# Fitting a nanobody to a heme-degrading domain-containing protein

The surface this nanobody covers is mostly helical and edged by loops, with acidic side chains and arginines scattered among hydrophobic ones. It belongs to our target, a heme-degrading domain-containing protein from Microbacteriaceae.

Target sequence: MSDPVPGSGIPLSARIRQEEDELDFGSFGYDTAWRIGTWLTERARADSLPVAISIVFGLQRVFHAAMPGTSADNDRWLARKQRVVATYGASSYRVGAEFRERGEDFATHSGYDPAEYAAHGGAVPIRVGGAIVGSVAVSGLAQDADHDLVVEALRAALAAQHAR

Starting nanobody: QVQLVESGGSLVQPGGSLRLSCAASGRTYDIYAMGWFRQAPGKEREFVAAIKWLSGTTNYADSAKGRFTLSRDNTKNTVYLQMNSLKPDDTAVYYCAASKRSLGPDKESAYAYWGQGTQVTVSS

The two are predicted to dock like this:
């Protein structure tokens, strides 16, 4: 659970929405997916992070990597987080925060099967011209760390795209 | 790009309290954490506390746990370090820092922007 910081006036879900609104690509093809996936993989290798990484365009898996310390359970977490993104059009962290801010638990109040859906941080939409075309996900750290790592990778890719 | 201005450093008696502030200006959307480090005379700079900018999750050095509380006001881009039960060993220059890396908020190497420091002296 994310504790609100004393003196903070902006809910977590609203801050995540602002972050997501800024992550809008001019284009996002298979080369972009490869660059983000390898960026995440190289960071995970350099810092010995026990994470699994998944990038999907709709129903197509376009990148997957797993680091030492992960298992098939991480693959299930990736899929559960990415289903939330596909369903809600928002990061899995934002969706979870929205439920918690209403005093609700996603697993019991959403109507979705918790074996297939998890509103936990770590999956972020890929937006191209405002349209969501897929998602990038990480599983293996605390949910805020999984989320922030994906956002960092997306920001690096967006900055590189603008520099061209 | 990001400028950090610390304030609130002072001379206090042992057992006393002090509140440090750090105001960030020019902040980009890619700041992930703000932290406090301290450097006592003749010692290496060491981690004190950090707060994740988005989630508000806090990390504390063992020496700070239970005595120091880190908080933030994201409407003012300011973090606060409330220091209670101060000891002579807490005497140091305290530095505010901002991270452009999403991980390792207890590591000095994760921080790209630094303030000039504010002196805290706990005199017995």
């Amino acid at each position: 659970m994310s504790d609100p910081v004393p003196g903070s006036g902006i809910p977590l879900s609203a801050r995540i929405r602002q972050e997501e609104d800024e992550l809008d690509f001019g284009s996002f093809g298979y080369d972009t997916a490869w660059r983000i996936g390898t960026w995440l993989t190289e960071r995970a290798r350099a810092d010995s992070l026990p994470v699994a990484i998944s990038i999907v365009f709709g129903l197509q898996r376009v990148f997957h990597a797993a680091m030492p310390g992960t298992s098939a359970d991480n693959d299930r977490w990736l899929a559960r987080k990415q289903r939330v993104v596909a369903t809600y059009g928002a990061s899995s962290y934002r969706v979870g925060a929205e439920f918690r801010e209403r005093g609700e638990d996603f697993a019991t109040h959403s109507g979705y099967d918790p074996a297939e859906y998890a509103a936990h941080g770590g999956a972020v939409p890929i937006r191209v011209g405002g349209a969501i075309v897929g998602s990038v996900a990480v599983s293996g750290l605390a949910q805020d760390a999984d989320h922030d790592l994906v956002v960092e990778a997306l920001r690096a890719a967006l900055a590189a795209q603008h520099a061209r | 790009q990001v400028q950090l201005v610390e304030s609130g450093g002072s001379l206090v008696q042992p057992g006393g309290s002090l509140r440090l502030s750090c105001a960030a200006s020019g902040r980009t959307y890619d700041i992930y954490a703000m932290g406090w480090f301290r450097q006592a005379p003749g010692k290496e700079r060491e981690f004190v506390a950090a707060i994740k900018w988005l989630s508000g999750t806090t990390n504390y050095a063992d020496s700070a746990k239970g005595r120091f509380t880190l908080s933030r006001d994201n409407t003012k881009n300011t973090v606060y370090l409330q220091m209670n039960s101060l000891k002579p060993d807490d005497t140091a220059v305290y530095y505010c820092a901002a991270s452009k890396r999403s991980l390792g908020p207890d590591k000095e190497s994760a921080y790209a922007y630094w303030g000039q420091g504010t002196q805290v002296t706990v005199s017995s």

All structures and binding changes here are computed predictions, not experimental observations. Residues are numbered sequentially along each chain, without an antibody numbering scheme. Each step mutates the best design so far, called the parent, and is judged against it.

## Step 1: Y32N/K52Q/L54I

Problem: What happens when the nanobody takes Y32N in CDR1 together with K52Q/L54I in CDR2?

Solution: Binding is predicted to diminish sharply, so the parent stays. In the parent, Y32 lies against target D148, E152 and R155, K52 forms a salt bridge with target D144, and L54 nestles among target L12, R15, I16 and Y93. The variant cannot be placed reliably on the target. The lost ring, the lost charge or the altered branching could each be responsible.

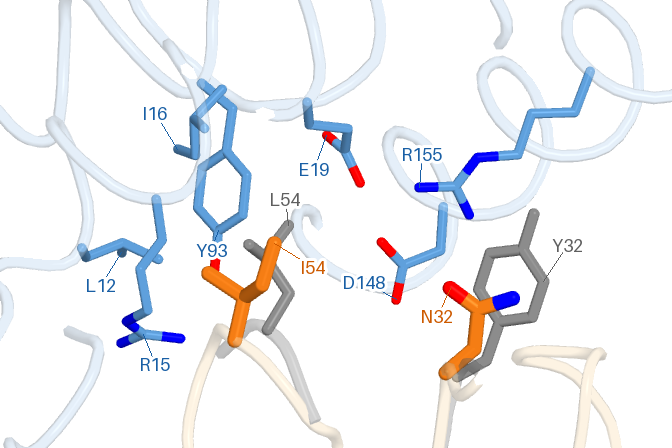
L54I and Y32N overlaid on the parent's pose near target L12, R15, D148 and R155, with old side chains gray, new ones orange and target residues blue. Each close-up shows one of several predicted models, with close polar atoms joined by dashes; the discussion ignores those that don't recur across predictions.

## Step 2: Y32F/E108L

Problem: How does the design fare with Y32F/E108L, which removes a hydroxyl from CDR1 and a charge from CDR3?

Solution: It comes out ahead in the prediction and becomes the parent. F32 gives up the tyrosine's hydrogen bond to target R155, but still rests against D148, E152 and R155 and adds V151. A less polar ring may suit that valine. Binder position 108 makes no lasting contact before or after, though we cannot exclude a contribution from it.

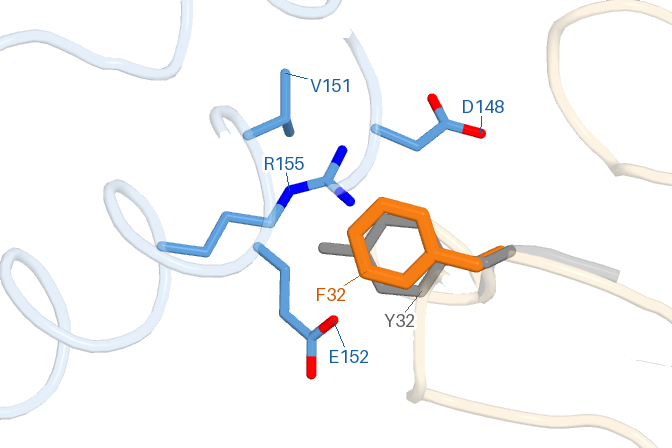
Y32F beside target D148, V151, E152 and R155.

## Step 3: L54S/R101E

Problem: L54S/R101E puts a small polar residue in CDR2 and reverses a charge in CDR3. What do you expect?

Solution: The pair is predicted to be severely damaging and is dropped. No dependable binding arrangement emerges. Serine probably cannot fill the leucine's place by target L12 and I16. Binder R101 sits near a like charge, target R43, but also forms a salt bridge with target D47, which glutamate would be expected to repel.

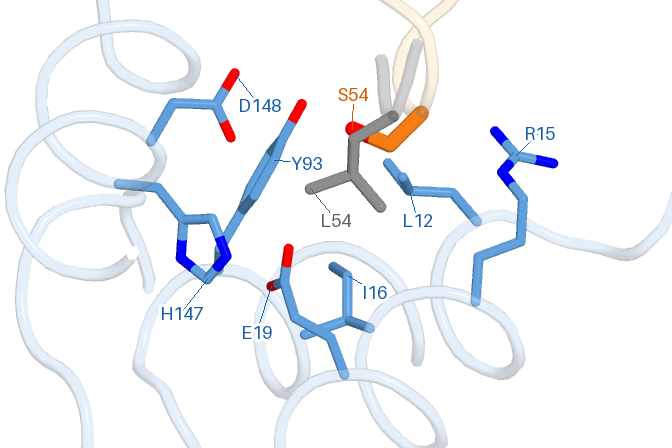
L54S on the parent's pose, among target L12, R15, I16 and Y93.

## Step 4: K52N

Problem: What does K52N, in CDR2, do on its own?

Solution: The variant is far inferior by the score, and K52 stays. The parent's lysine pairs with target D144, whereas the asparagine variant has no trustworthy placement. Since this mutation stands alone, the loss belongs to position 52. A shorter, neutral amide presumably cannot replace the salt bridge.

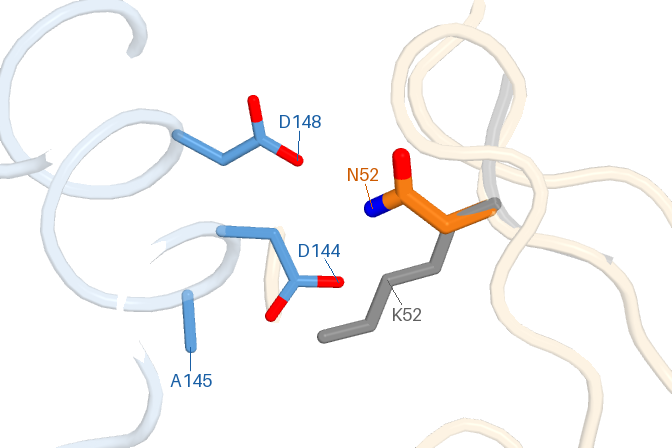
K52N on the parent's pose, with target D144, A145 and D148.

## Step 5: R101Q/S102H

Problem: Suppose two CDR3 neighbors change together, as R101Q/S102H. What follows?

Solution: The design falls far behind in the prediction and is set aside. In the parent, S102 fits against target D148 and E152, hydrogen bonding to E152 through both backbone and side chain. Histidine may be too bulky there, and glutamine lacks the charge that pairs R101 with target D47. The variant's position is too uncertain to confirm either idea.

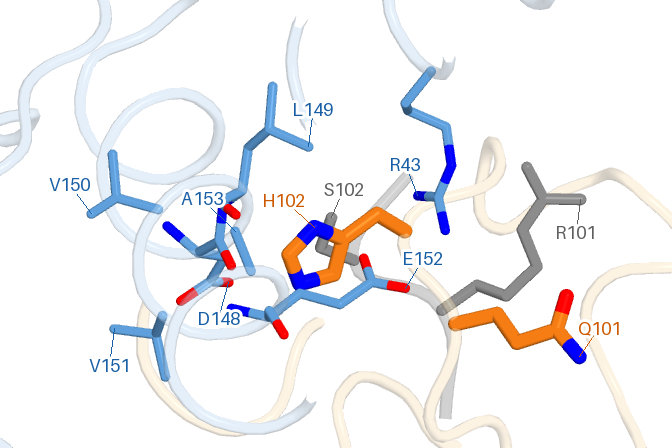
R101Q/S102H on the parent's pose, near target R43, D148, L149 and E152.

## Step 6: Y29D

Problem: Y29D trades a CDR1 ring for a small acid. How does the prediction respond?

Solution: The mutation is predicted to be tolerated, with essentially no change, and the parent is retained. Y29 makes a backbone hydrogen bond to target R155, while D29 only grazes that residue. Neither the ring nor that bond appears essential.

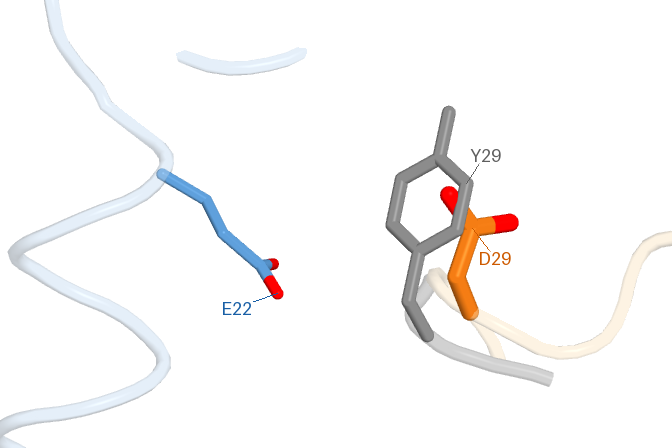
Y29D shown with target E22.

## Step 7: L54V/S55K

Problem: What about L54V/S55K, which shortens one CDR2 side chain and lengthens the next?

Solution: It is predicted to diminish binding greatly and is not kept. The model finds no convincing way to seat it. Valine may fall short of the target patch that L54 fills. Lysine might seem a natural partner for target D144, but the parent's S55 already hydrogen bonds to that acid, and a long side chain may not fit.

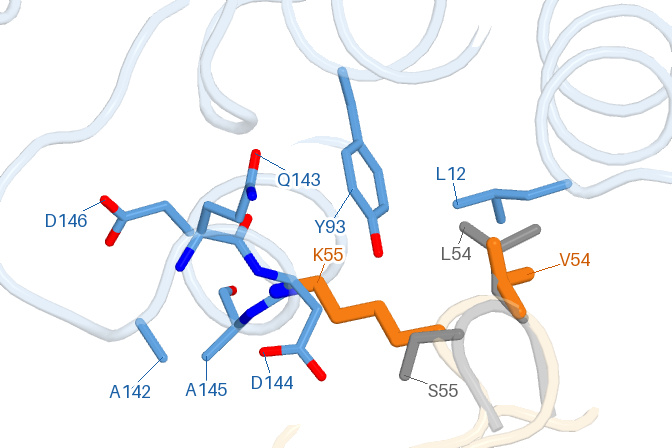
L54V/S55K on the parent's pose, near target L12, Y93 and D144.

## Step 8: F32N/L103V

Problem: F32N/L103V shrinks side chains in CDR1 and CDR3. Where does that leave the design?

Solution: It is far inferior by the score, so the parent stands. The parent's F32 covers target V151 and its charged neighbors, and L103 leans on target L49 and L141. The variant has no reliable pose. Both mutations remove hydrophobic surface, a plausible cause, although we cannot divide the blame.

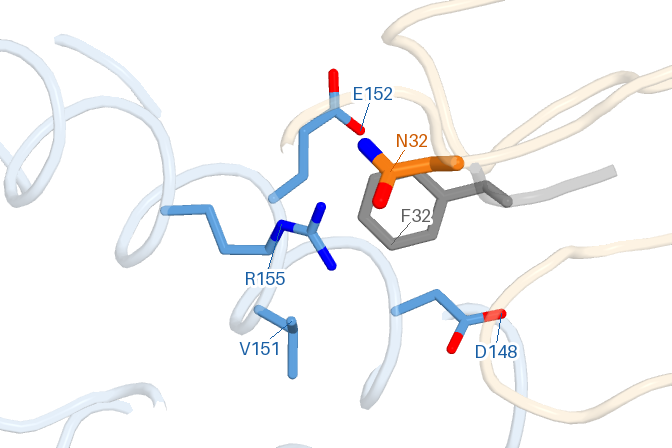
F32N with target D148, V151, E152 and R155.

## Step 9: F32I/S102R

Problem: What is the effect of F32I/S102R, a branched side chain in CDR1 and a long basic one in CDR3?

Solution: The pair is predicted to be highly damaging and is discarded. No clear complex is modelled. Target D148 and E152 offer arginine an opposite charge, but the serine's close fit and hydrogen bonding may matter more. Isoleucine, though hydrophobic, may also substitute poorly for a flat ring.

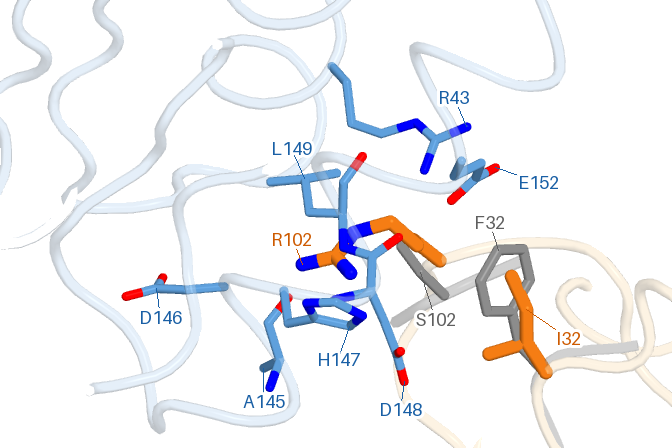
F32I/S102R on the parent's pose, near target R43, D148, L149 and E152.

## Step 10: Y29W/L54F/G56R

Problem: Y29W/L54F/G56R adds bulk to CDR1 and CDR2. Which way does it go?

Solution: It comes out behind in the prediction, and the parent remains. The nanobody adopts a different pose. F54 leaves the leucine's site for target R43, L49, D148, L149 and E152. W29 spreads over a patch including target W39, E152 and R155, and R56 forms a salt bridge with target D144, whereas glycine had no steady partner. These new contacts apparently do not repay the loss of the original arrangement.

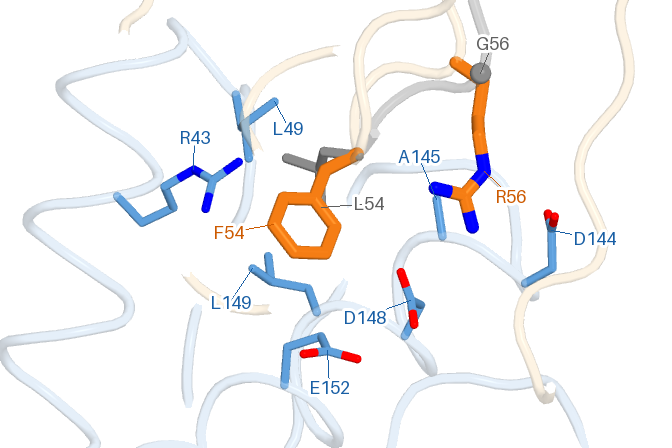
L54F/G56R with the parent overlaid on the new pose, near target R43, L49, D144 and E152.

## Step 11: F32K/S55L

Problem: What if CDR1 gains a charge and CDR2 a hydrophobic side chain, through F32K/S55L?

Solution: Predicted binding drops steeply, and neither mutation is carried forward. The variant's placement is unresolved. Lysine would replace the ring on target V151 and bring positive charge near R155, while leucine cannot make the serine's hydrogen bond to target D144. Either could explain the drop.

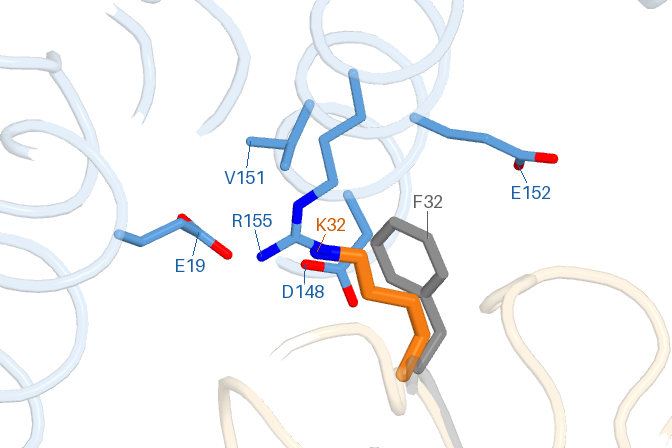
F32K on the parent's pose, beside target D148, V151, E152 and R155.

## Step 12: A33I/T57I/K107R

Problem: A33I/T57I/K107R places a mutation in each CDR. What is your guess?

Solution: The set is predicted to boost binding and gives us a new parent. T57 had hydrogen bonded to target D144, and I57 instead lies against it. Binder S55 also loses its hydrogen bond to D144, so those bonds appear dispensable. Binder positions 33 and 107 have no persistent contacts before or after. The contacts do not readily explain the gain, and no single mutation can claim it.

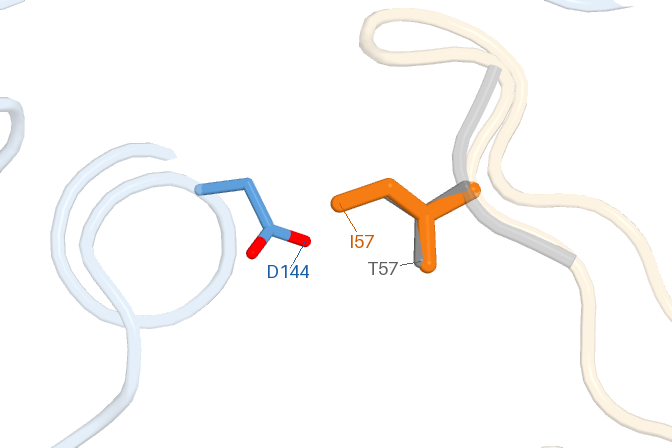
T57I next to target D144.

## Step 13: L54K/S55V/R101H

Problem: How does the parent respond to L54K/S55V in CDR2, plus R101H in CDR3?

Solution: The variant lands far behind in the prediction and is rejected. It finds no well-defined position. S55 now only brushes the target, so suspicion falls more on the other mutations. K54 would put a charge by target L12, I16 and R15, and H101 would probably lose the salt bridge to target D47.

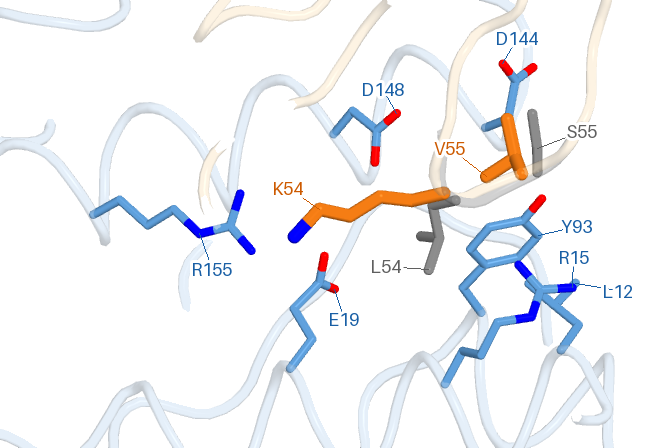
L54K/S55V on the parent's pose, near target L12, R15, Y93 and D144.

## Step 14: I51L/T58W

Problem: What comes of I51L/T58W, an isomer swap and a large ring in CDR2?

Solution: The result is far inferior by the score, leaving the parent in place. Neither original residue steadily touches the target, nor does L51, while W58 reaches target P4 and V5. These contacts do not explain the loss. A disturbed CDR2 shape is one possibility.

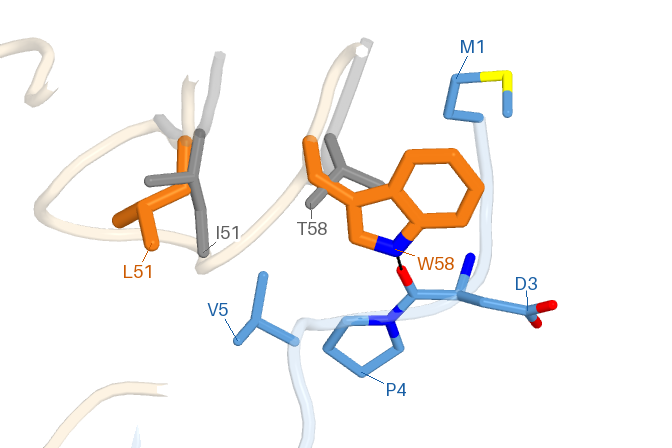
I51L/T58W with target M1, D3, P4 and V5.

## Step 15: Y29F/F32Y/R107K

Problem: Y29F/F32Y/R107K swaps two CDR1 aromatics and returns lysine to CDR3. What does that do?

Solution: It is predicted to be strongly damaging and is not adopted. F29 keeps the backbone bond to target R155, Y32 gains hydrogen bonds to target R155 and the E152 backbone but loses V151, and position 107 stays out of steady contact. Elsewhere, binder L54 loses its backbone bond to target R15, and S102 its snug fit against target E152. Conservative mutations may thus unsettle contacts in other loops.

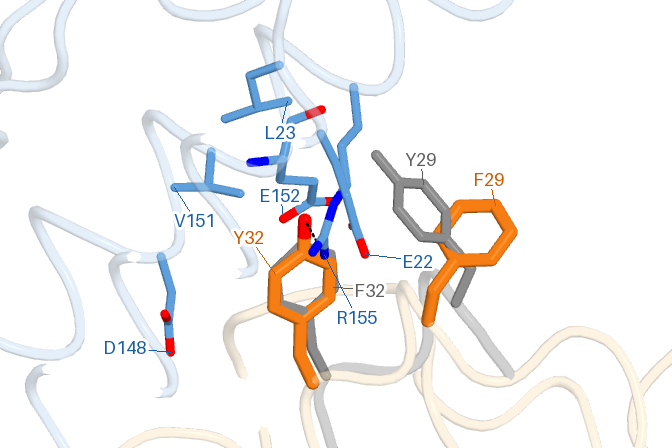
Y29F/F32Y near target E22, V151, E152 and R155.

## Step 16: G56E

Problem: G56E gives a CDR2 glycine an acidic side chain. What happens?

Solution: The mutation is predicted to be advantageous and is kept. Glycine has no steady target contact, whereas E56 hydrogen bonds to the backbone of target G7. The longer side chain probably helps by tethering the target's N-terminal loop.

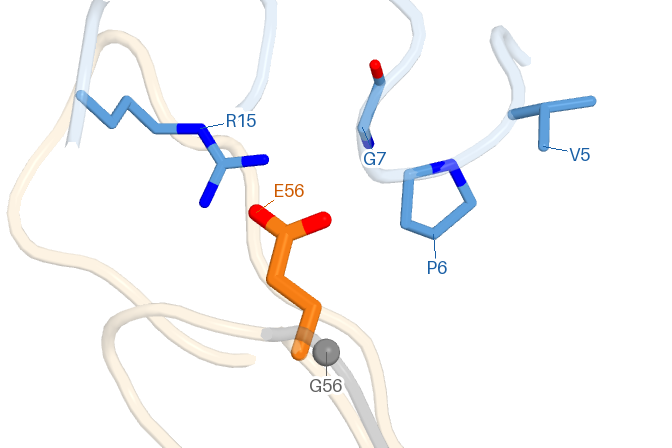
G56E with target V5, P6, G7 and R15.

## What this target wants from a binder

The best design carries Y32F/A33I/G56E/T57I/K107R/E108L. It comes out far ahead of the start in the prediction, with a confidently modelled interface.

Final nanobody: QVQLVESGGSLVQPGGSLRLSCAASGRTYDIFIMGWFRQAPGKEREFVAAIKWLSEITNYADSAKGRFTLSRDNTKNTVYLQMNSLKPDDTAVYYCAASKRSLGPDRLSAYAYWGQGTQVTVSS

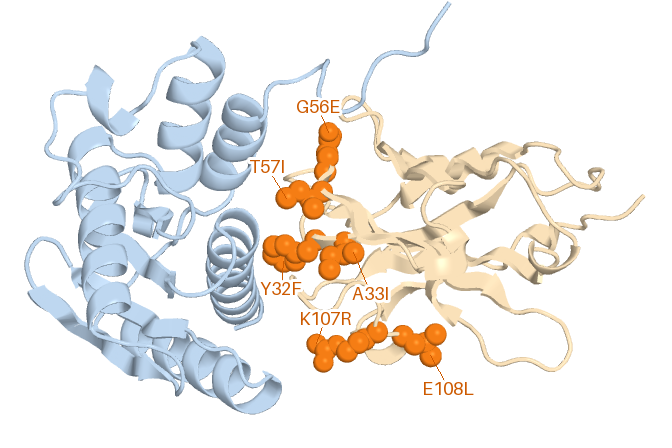
The whole final complex, with the target pale blue, the binder pale orange and side chains that differ from the start as orange spheres.

The predictions favor lysine at binder position 52, paired with target D144, and glutamate at 56, reaching the backbone of target G7. Single mutations support both choices.

The other preferences are inferred from combined mutations. They favor phenylalanine at 32 over target V151, leucine at 54 among target L12, R15, I16 and Y93, and leucine at 103 against target L49 and L141. They also favor a small serine at 102, bonding to target E152, and arginine at 101, pairing with target D47. In the final model, binder R107 also pairs with D47, I57 rests on target D144, and framework N74 and T75 touch target I10. Binder position 29 seems more permissive, since it accepts aspartate.

The predictions argue against removing the positive charges at binder positions 52 and 101, replacing F32 or L54, and crowding positions 55 and 102. Extra hydrogen bonds or bulk are no guarantee of better predicted binding, especially when the existing contacts shift.